The target is an Rhs protein from Geobacteraceae, annotated as a type IV secretion protein, and the sequence used here may be just one domain of it. The site is a stretch of beta strands and neighbouring loops toward its C-terminal end.

Target sequence: MVTVKDPAGNSRTQTRNEEGQLIGEQDHTGSKTLTVGYLGGGARILTDADGNTTKEYRDTWDNLTKRIDPEGGITQYSYNTNGKPINITDAENSATAISYDPSGSLPTQITRAQGSADQTVTTFNYTTRAS

The starting design, an 87-residue minibinder: SEEEDEKMTEATLDVKEISKKPTIEMTIEIGKSKRDVDRILEILGDLFVENEIESEDDLEELIEKFKEEIGDDPDVSISYKFEEKKN

A model of the two together, with the target as the first chain:
Amino acid sequence: MVTVKDPAGNSRTQTRNEEGQLIGEQDHTGSKTLTVGYLGGGARILTDADGNTTKEYRDTWDNLTKRIDPEGGITQYSYNTNGKPINITDAENSATAISYDPSGSLPTQITRAQGSADQTVTTFNYTTRAS
Amino acid sequence: SEEEDEKMTEATLDVKEISKKPTIEMTIEIGKSKRDVDRILEILGDLFVENEIESEDDLEELIEKFKEEIGDDPDVSISYKFEEKKN
């Protein structure tokens, strides 16, 4: 159990399972503000104070691959070997594709709304020199 | 300290958006070791992936998040030119 205090002295308490994973959070009144259920296979369910649920799915490297919001909207993600996102498809089925430099860590191009009339392409040029 | 023995690296990031959104030309100069430059550029790149920029306010917010992540650092300077589209 971990307690965190804000500048006004209000505390919130986090509860973790034996594996150290977050399973709950309470505000300074003792009211639950978050509950996390672990379903196996990388799946988890997060419930907020209002009872809204979010479902999350993770791969074996703990990267988030799918999120289902309380309204049922689905966002999907894929990653390169450095854990950087290379594709994101949002709940409106709008796809974002990201390209990286040879290190796999610095984005060089972001294509948003891929394949639609609203498609944008943002490019990044990195220049370095020893000074 | 050994800071004078480290190679200082200047890095420039040129961001160009093509089509209907505003044009951003940003220069960030980083007078630090290559390891520190790579880390700082990775932070900035992650922010651009996570935040779509449609207005100058969006860019200013991104820059503020960036400054919060790297801290107040005199060896990092940012300049930009933001060109708003009228359509």

The binder's first strand pairs with the target's strand from Val121 to Thr127, while its first helix lies against target residues including Lys84, Leu106 and Ile110. Every structure and outcome here comes from computational prediction, and none from measurement. Each mutant is made from the best design so far and compared with it.

## Mutant 1: tyrosine at 49

The change p.Val49Tyr is predicted to impair binding severely. Binder Val49, in the helix, nestles against the target's Ile98 and Ile110, and its backbone hydrogen-bonds to Arg112. With tyrosine, the binder cannot be placed reliably. The ring is probably too large for a hydrophobic spot that suits a compact valine.

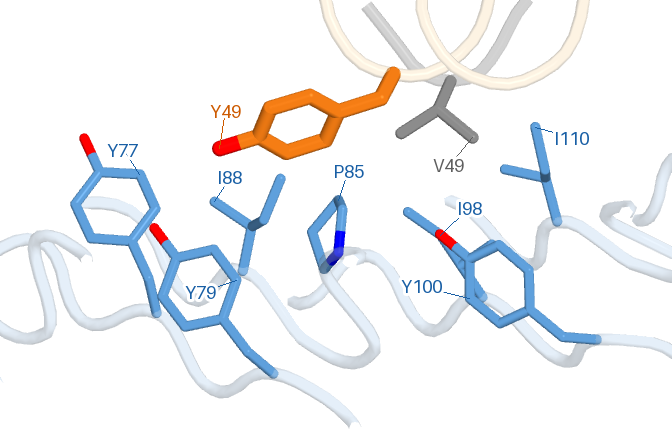
The p.Val49Tyr change near target Ile98, Tyr100 and Ile110, with the old side chain in gray, the new one in orange and target residues in blue. The close-ups each come from a single predicted structure, whose polar contacts are dashed; the description keeps to bonds found in a majority of the models.

## Mutant 2: glutamate at 49

With p.Val49Glu, the design ranks far worse, and no dependable binding arrangement emerges. Glutamate would bring a charge to the target isoleucines that valine covers. Shedding water from a carboxylate is costly, and the target's nearby Arg112 apparently does not compensate.

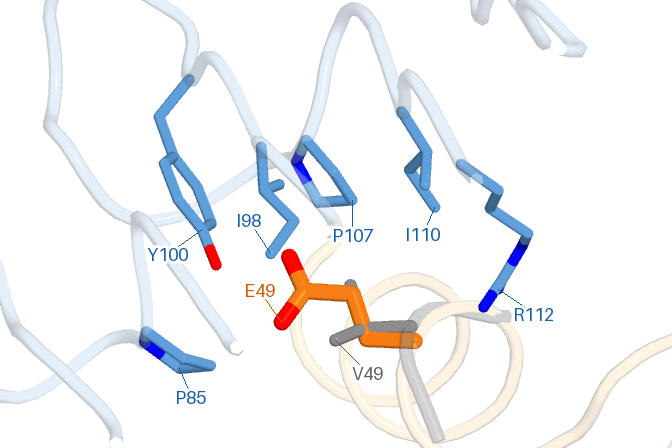
The p.Val49Glu change laid onto the earlier design's pose, near target Ile98, Ile110 and Arg112.

## Mutant 3: asparagine at 45

A large drop in affinity is expected from p.Gly45Asn. Binder Gly45 only grazes the target's Pro107, and the mutant's position on the target is uncertain. Glycine may be useful for the room it leaves, letting the helix approach more closely than a side chain would allow.

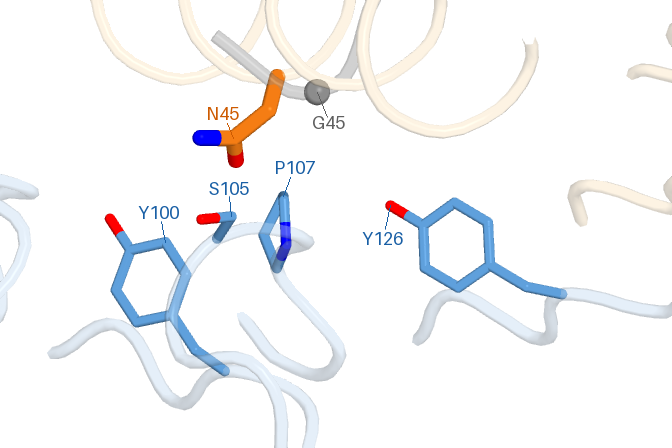
The p.Gly45Asn change laid onto the earlier design's pose, near target Tyr100, Pro107 and Tyr126.

## Mutant 4: tryptophan at 48

The p.Phe48Trp mutant ranks about the same. Binder Phe48 rests against the target's Phe124 and makes a backbone hydrogen bond to Arg112. Tryptophan keeps both and also reaches Thr122. There seems to be room for a larger aromatic ring but no clear reward, and phenylalanine stays.

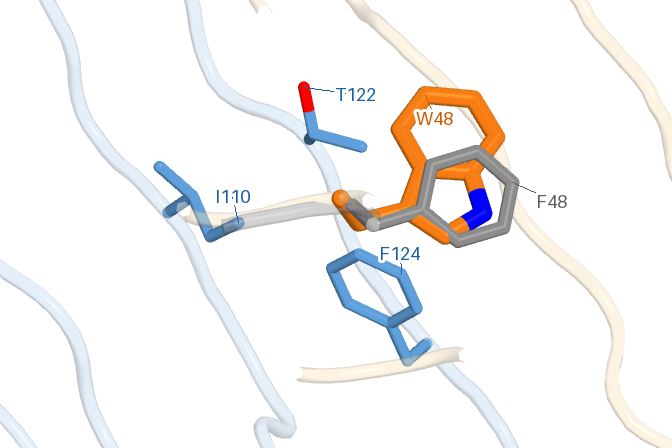
The p.Phe48Trp change beside target Ile110, Thr122 and Phe124.

## Mutant 5: positions 13, 16 and 46

Together, p.Leu13Met/p.Lys16Arg/p.Asp46Asn are predicted to impair binding greatly. Beforehand, binder Leu13 lies against target Tyr126, Lys16 pairs its backbone with target Thr123, and Asp46 forms a salt bridge with target Lys84. Afterwards the complex is too uncertain to read. Asparagine lacks the charge for that bridge and methionine is more flexible than leucine, but no single change can be blamed.

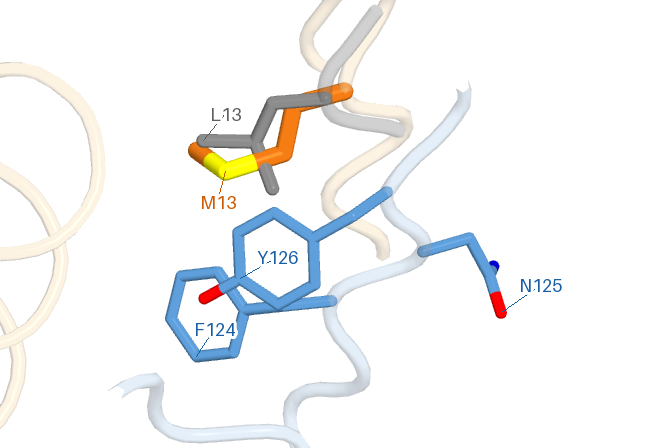
The p.Leu13Met change beside target Phe124, Asn125 and Tyr126.

## Mutant 6: arginine at 49

The change p.Val49Arg is expected to reduce affinity sharply. Valine's contacts with target Ile98 and Ile110 again give way to an unreliable model. Aromatic, acidic and basic replacements have now all fared badly, which suggests that this spot needs something small and nonpolar.

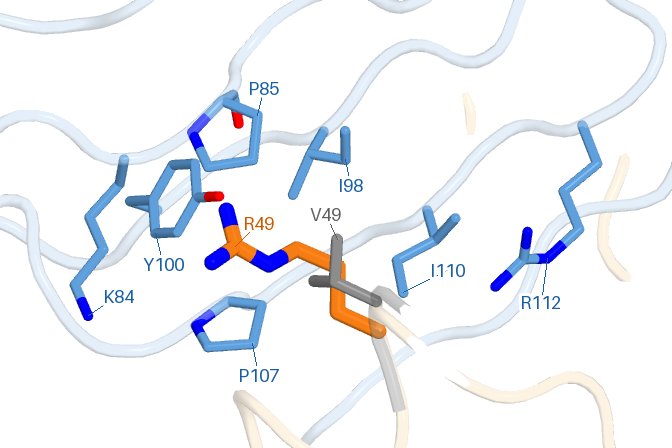
The p.Val49Arg change laid onto the earlier design's pose, near target Ile98, Ile110 and Arg112.

## Mutant 7: tyrosine at 20

The p.Lys20Tyr mutant ranks worse. Binder Lys20 sits in the loop after the first strand and has no lasting contact with the target, yet with tyrosine the binder's placement becomes doubtful. The contacts do not explain this result.

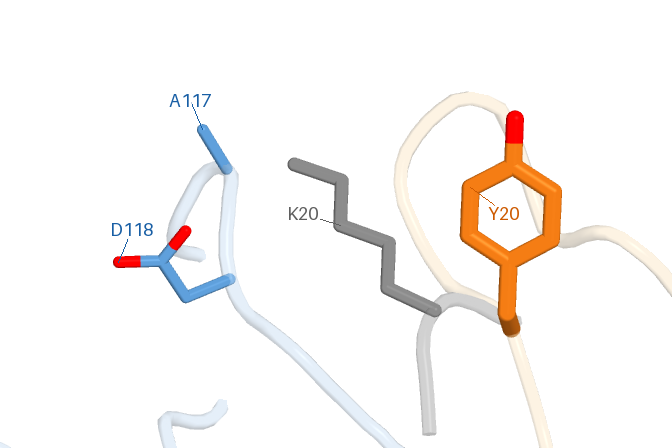
The p.Lys20Tyr change near target Ala117 and Asp118.

## Mutant 8: glutamine at 17

The change p.Glu17Gln is predicted to improve binding greatly. Binder Glu17, on the pairing strand, only brushes target Thr120, Val121 and Thr122, whereas glutamine settles against Thr122 and hydrogen-bonds to it. The side chains are nearly the same size, but the amide is neutral and can donate hydrogen bonds as well as accept them, which probably suits this uncharged surface. This becomes the best design so far, and Gln17 is carried forward.

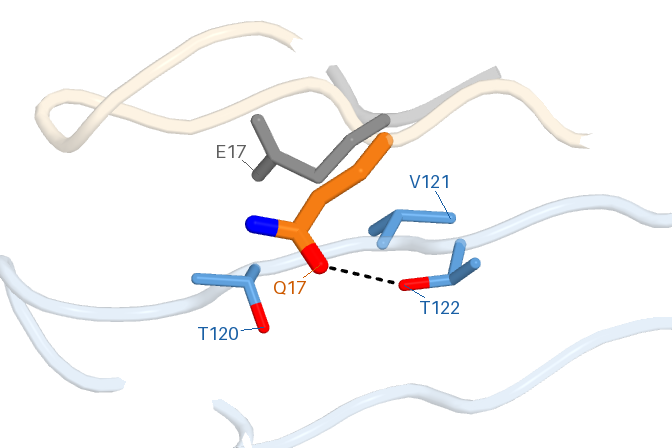
The p.Glu17Gln change beside target Thr120, Val121 and Thr122.

## Mutant 9: glutamate at 45

With p.Gly45Glu, a steep fall in affinity is expected. Glycine's faint contact with target Pro107 is replaced by a complex that cannot be modelled with confidence. Neutral asparagine also fared badly here, so charge alone is an unlikely cause. Crowding would account for both, as would burying a polar group.

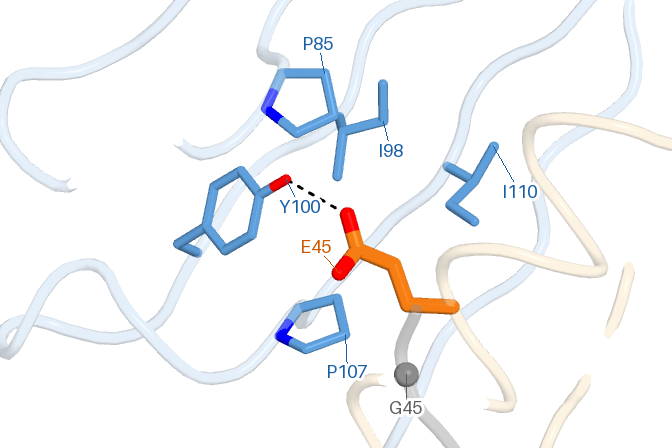
The p.Gly45Glu change near target Ile98, Tyr100, Pro107 and Ile110.

## Mutant 10: glutamine at 52

The change p.Glu52Gln leaves predicted binding essentially unchanged. In this binder loop, either residue leans on the target's Arg112. Glutamate makes no salt bridge there, which may be why its charge is not missed. The change is not kept.

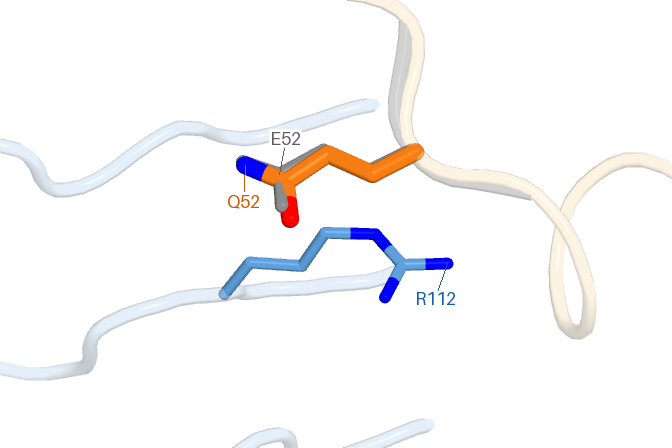
The p.Glu52Gln change beside target Arg112.

## Mutant 11: threonine at 19

The p.Ser19Thr mutant is expected to have reduced affinity. Binder Ser19 touches target Thr120. Threonine keeps that contact and adds Gln119, while binder Lys21 also comes against Thr120. The added contacts do not account for the loss, though a branched side chain might strain the loop. Serine stays.

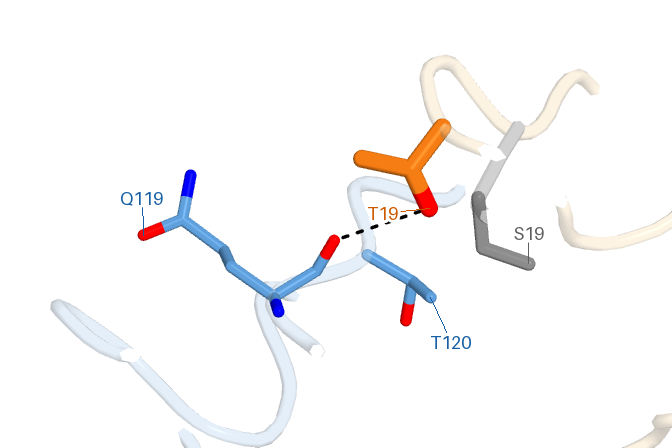
The p.Ser19Thr change beside target Gln119 and Thr120.

## Mutant 12: positions 10, 41 and 48

The combination p.Glu10Asp/p.Leu41Ala/p.Phe48Tyr ranks far worse. In the best design so far, binder Glu10 pairs its backbone with target Arg129, Leu41 covers target Leu106 and Tyr126, and Phe48 meets target Phe124. The mutant has no trustworthy placement. Alanine removes hydrophobic bulk, tyrosine adds a hydroxyl to a nonpolar contact and aspartate shortens a side chain, but their effects cannot be separated.

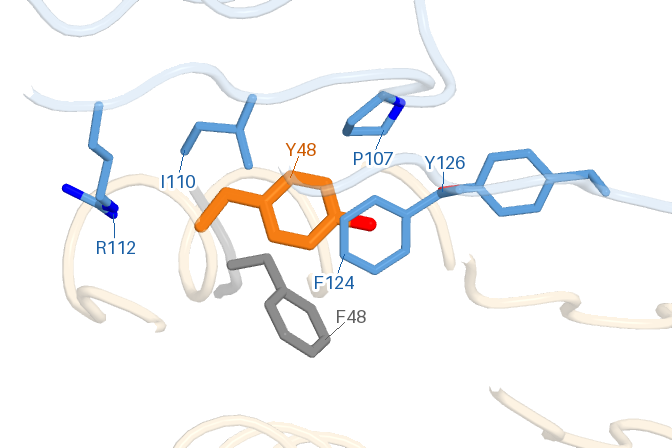
The p.Phe48Tyr change near target Pro107, Ile110, Phe124 and Tyr126.

## Mutant 13: positions 20, 42 and 51

Little difference in affinity is expected from p.Lys20Gln/p.Glu42Pro/p.Asn51Arg. Binder Glu42 has a salt bridge with target Lys84, which proline gives up while touching Leu106 instead. Binder positions 20 and 51 just skim target Ala117 and Arg112, respectively, before and after. Elsewhere, binder Thr9 and Glu10 gain contacts with target Thr128 and Ser131. The bridge from position 42 seems dispensable, although gains may offset its loss. None of these changes is kept.

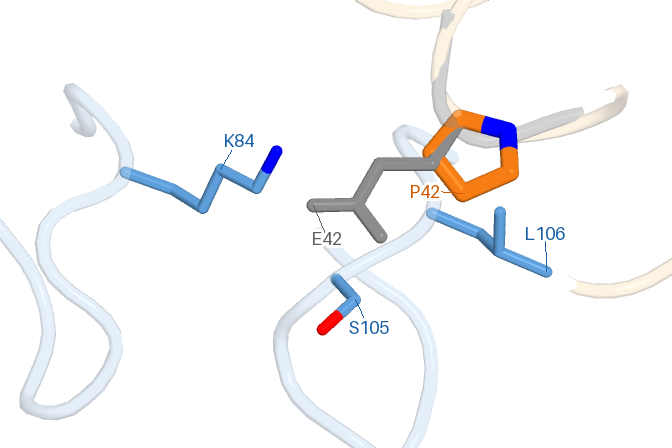
The p.Glu42Pro change near target Lys84, Ser105 and Leu106.

## Mutant 14: asparagine at 73

The p.Asp73Asn mutant ranks level with the best design so far. This binder loop position is away from the target with either residue, so its charge probably matters little. Binder Glu42 picks up a contact with target Ser105, to no evident benefit, and aspartate stays.

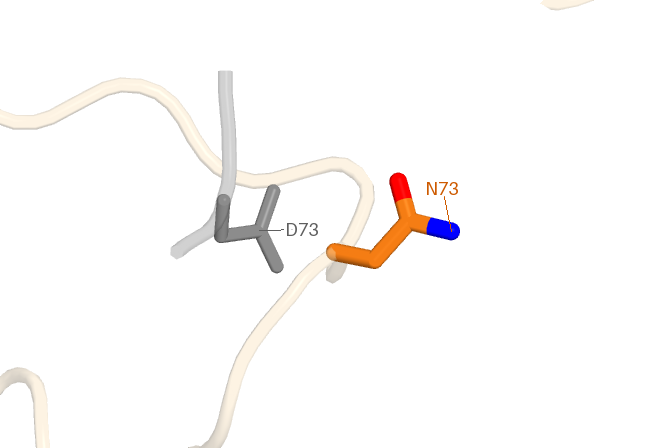
The p.Asp73Asn change, with the old binder laid onto the new pose and no target residue close enough to be drawn.

## Mutant 15: positions 32, 41 and 52

The set p.Lys32Met/p.Leu41Tyr/p.Glu52Pro is expected to enhance affinity. Like leucine before it, binder Tyr41 lies against target Leu106 and Tyr126, but it also hydrogen-bonds to Thr128 and the backbone of Thr127. Binder Val37 now touches Thr128 too. Pro52 keeps glutamate's contact with target Arg112, and position 32 remains off the interface.

Tyrosine is the likeliest contributor, with a ring for the hydrophobic patch and a hydroxyl for its polar rim, but it is not tested alone. All three changes are carried forward in the new best design so far.

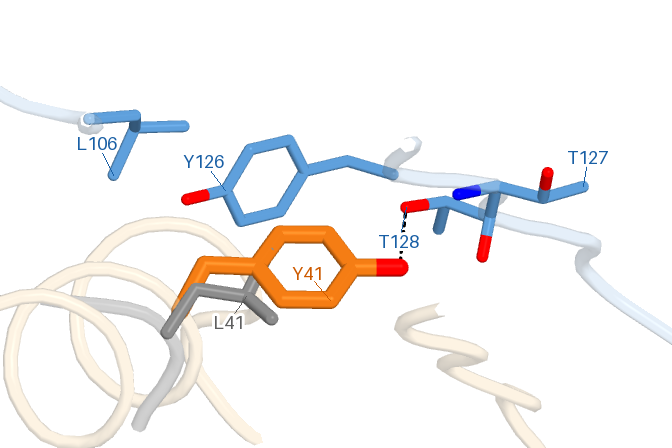
The p.Leu41Tyr change among target Leu106, Tyr126, Thr127 and Thr128.

## Mutant 16: positions 14, 19 and 41

The changes p.Asp14Leu/p.Ser19Asn/p.Tyr41Val are predicted to impair binding markedly. Binder Val41 retains only target Tyr126, losing Leu106 and tyrosine's hydrogen bonds. Leu14 pairs its backbone with target Thr123, where Asp14 paired with Asn125, suggesting that the strand has slipped. Asn19 trades serine's contact with target Thr120 for a hydrogen bond to the backbone of Ala117.

Binder Leu13, Gln17 and Val37 lose their contacts with target Tyr126, Thr122 and Thr128, respectively, while binder Ala11 and Asp38 move onto Tyr126 and Leu106. Which change drives this rearrangement is unclear, and none is kept.

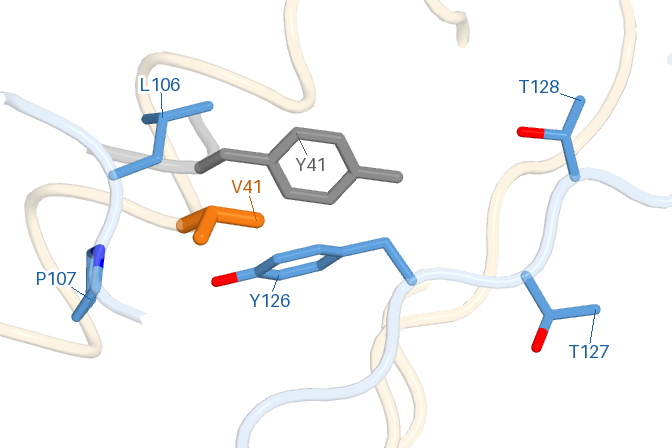
The p.Tyr41Val change near target Leu106, Tyr126, Thr127 and Thr128.

## What this target wants

The best design overall is mutant 15, carrying p.Glu17Gln/p.Lys32Met/p.Leu41Tyr/p.Glu52Pro. It ranks far better than the start, and its interface is predicted with confidence.

Final sequence: SEEEDEKMTEATLDVKQISKKPTIEMTIEIGMSKRDVDRIYEILGDLFVENPIESEDDLEELIEKFKEEIGDDPDVSISYKFEEKKN

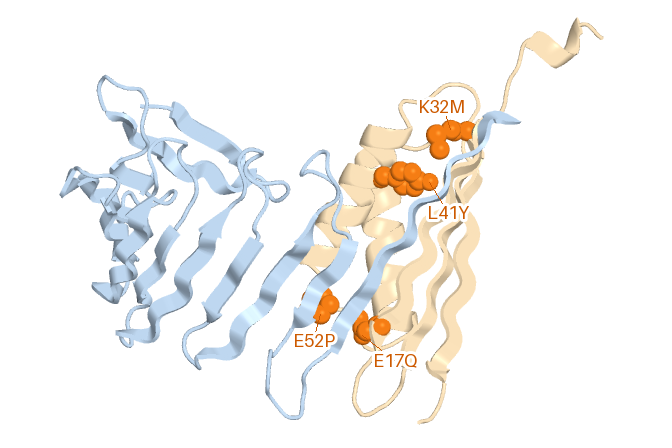
The whole final complex, with the target in pale blue, the binder in pale orange and side chains that differ from the start as orange spheres.

The predictions favor a binder strand whose even-numbered residues from 8 to 18 pair through the backbone with the target, from Ser131 back to Val121. Between them, hydrophobic Leu13 and Val15 cover the target's Phe124, with Leu13 also reaching Tyr126. A neutral amide at binder position 17, hydrogen-bonded to target Thr122, gives the clearest predicted gain.

On the binder's helix, they favor glycine at 45, an aromatic ring at 48 against target Phe124, and a compact hydrophobic valine at 49 against target Ile98, Pro107 and Ile110. Position 41 appears to suit a large hydrophobic side chain, with tyrosine adding hydrogen bonds to target Thr127 and Thr128, though this evidence comes from combined changes. Binder Glu42 and Asp46 form salt bridges with target Lys84, but neither is shown to be essential. Positions 52 and 73 look tolerant.

The predictions argue against bulky or charged residues at binder position 49, polar side chains at 45, threonine at 19 and tyrosine at 20. Shrinking position 41 and shifting the strand pairing also look risky, although both appear only in mutants with several changes.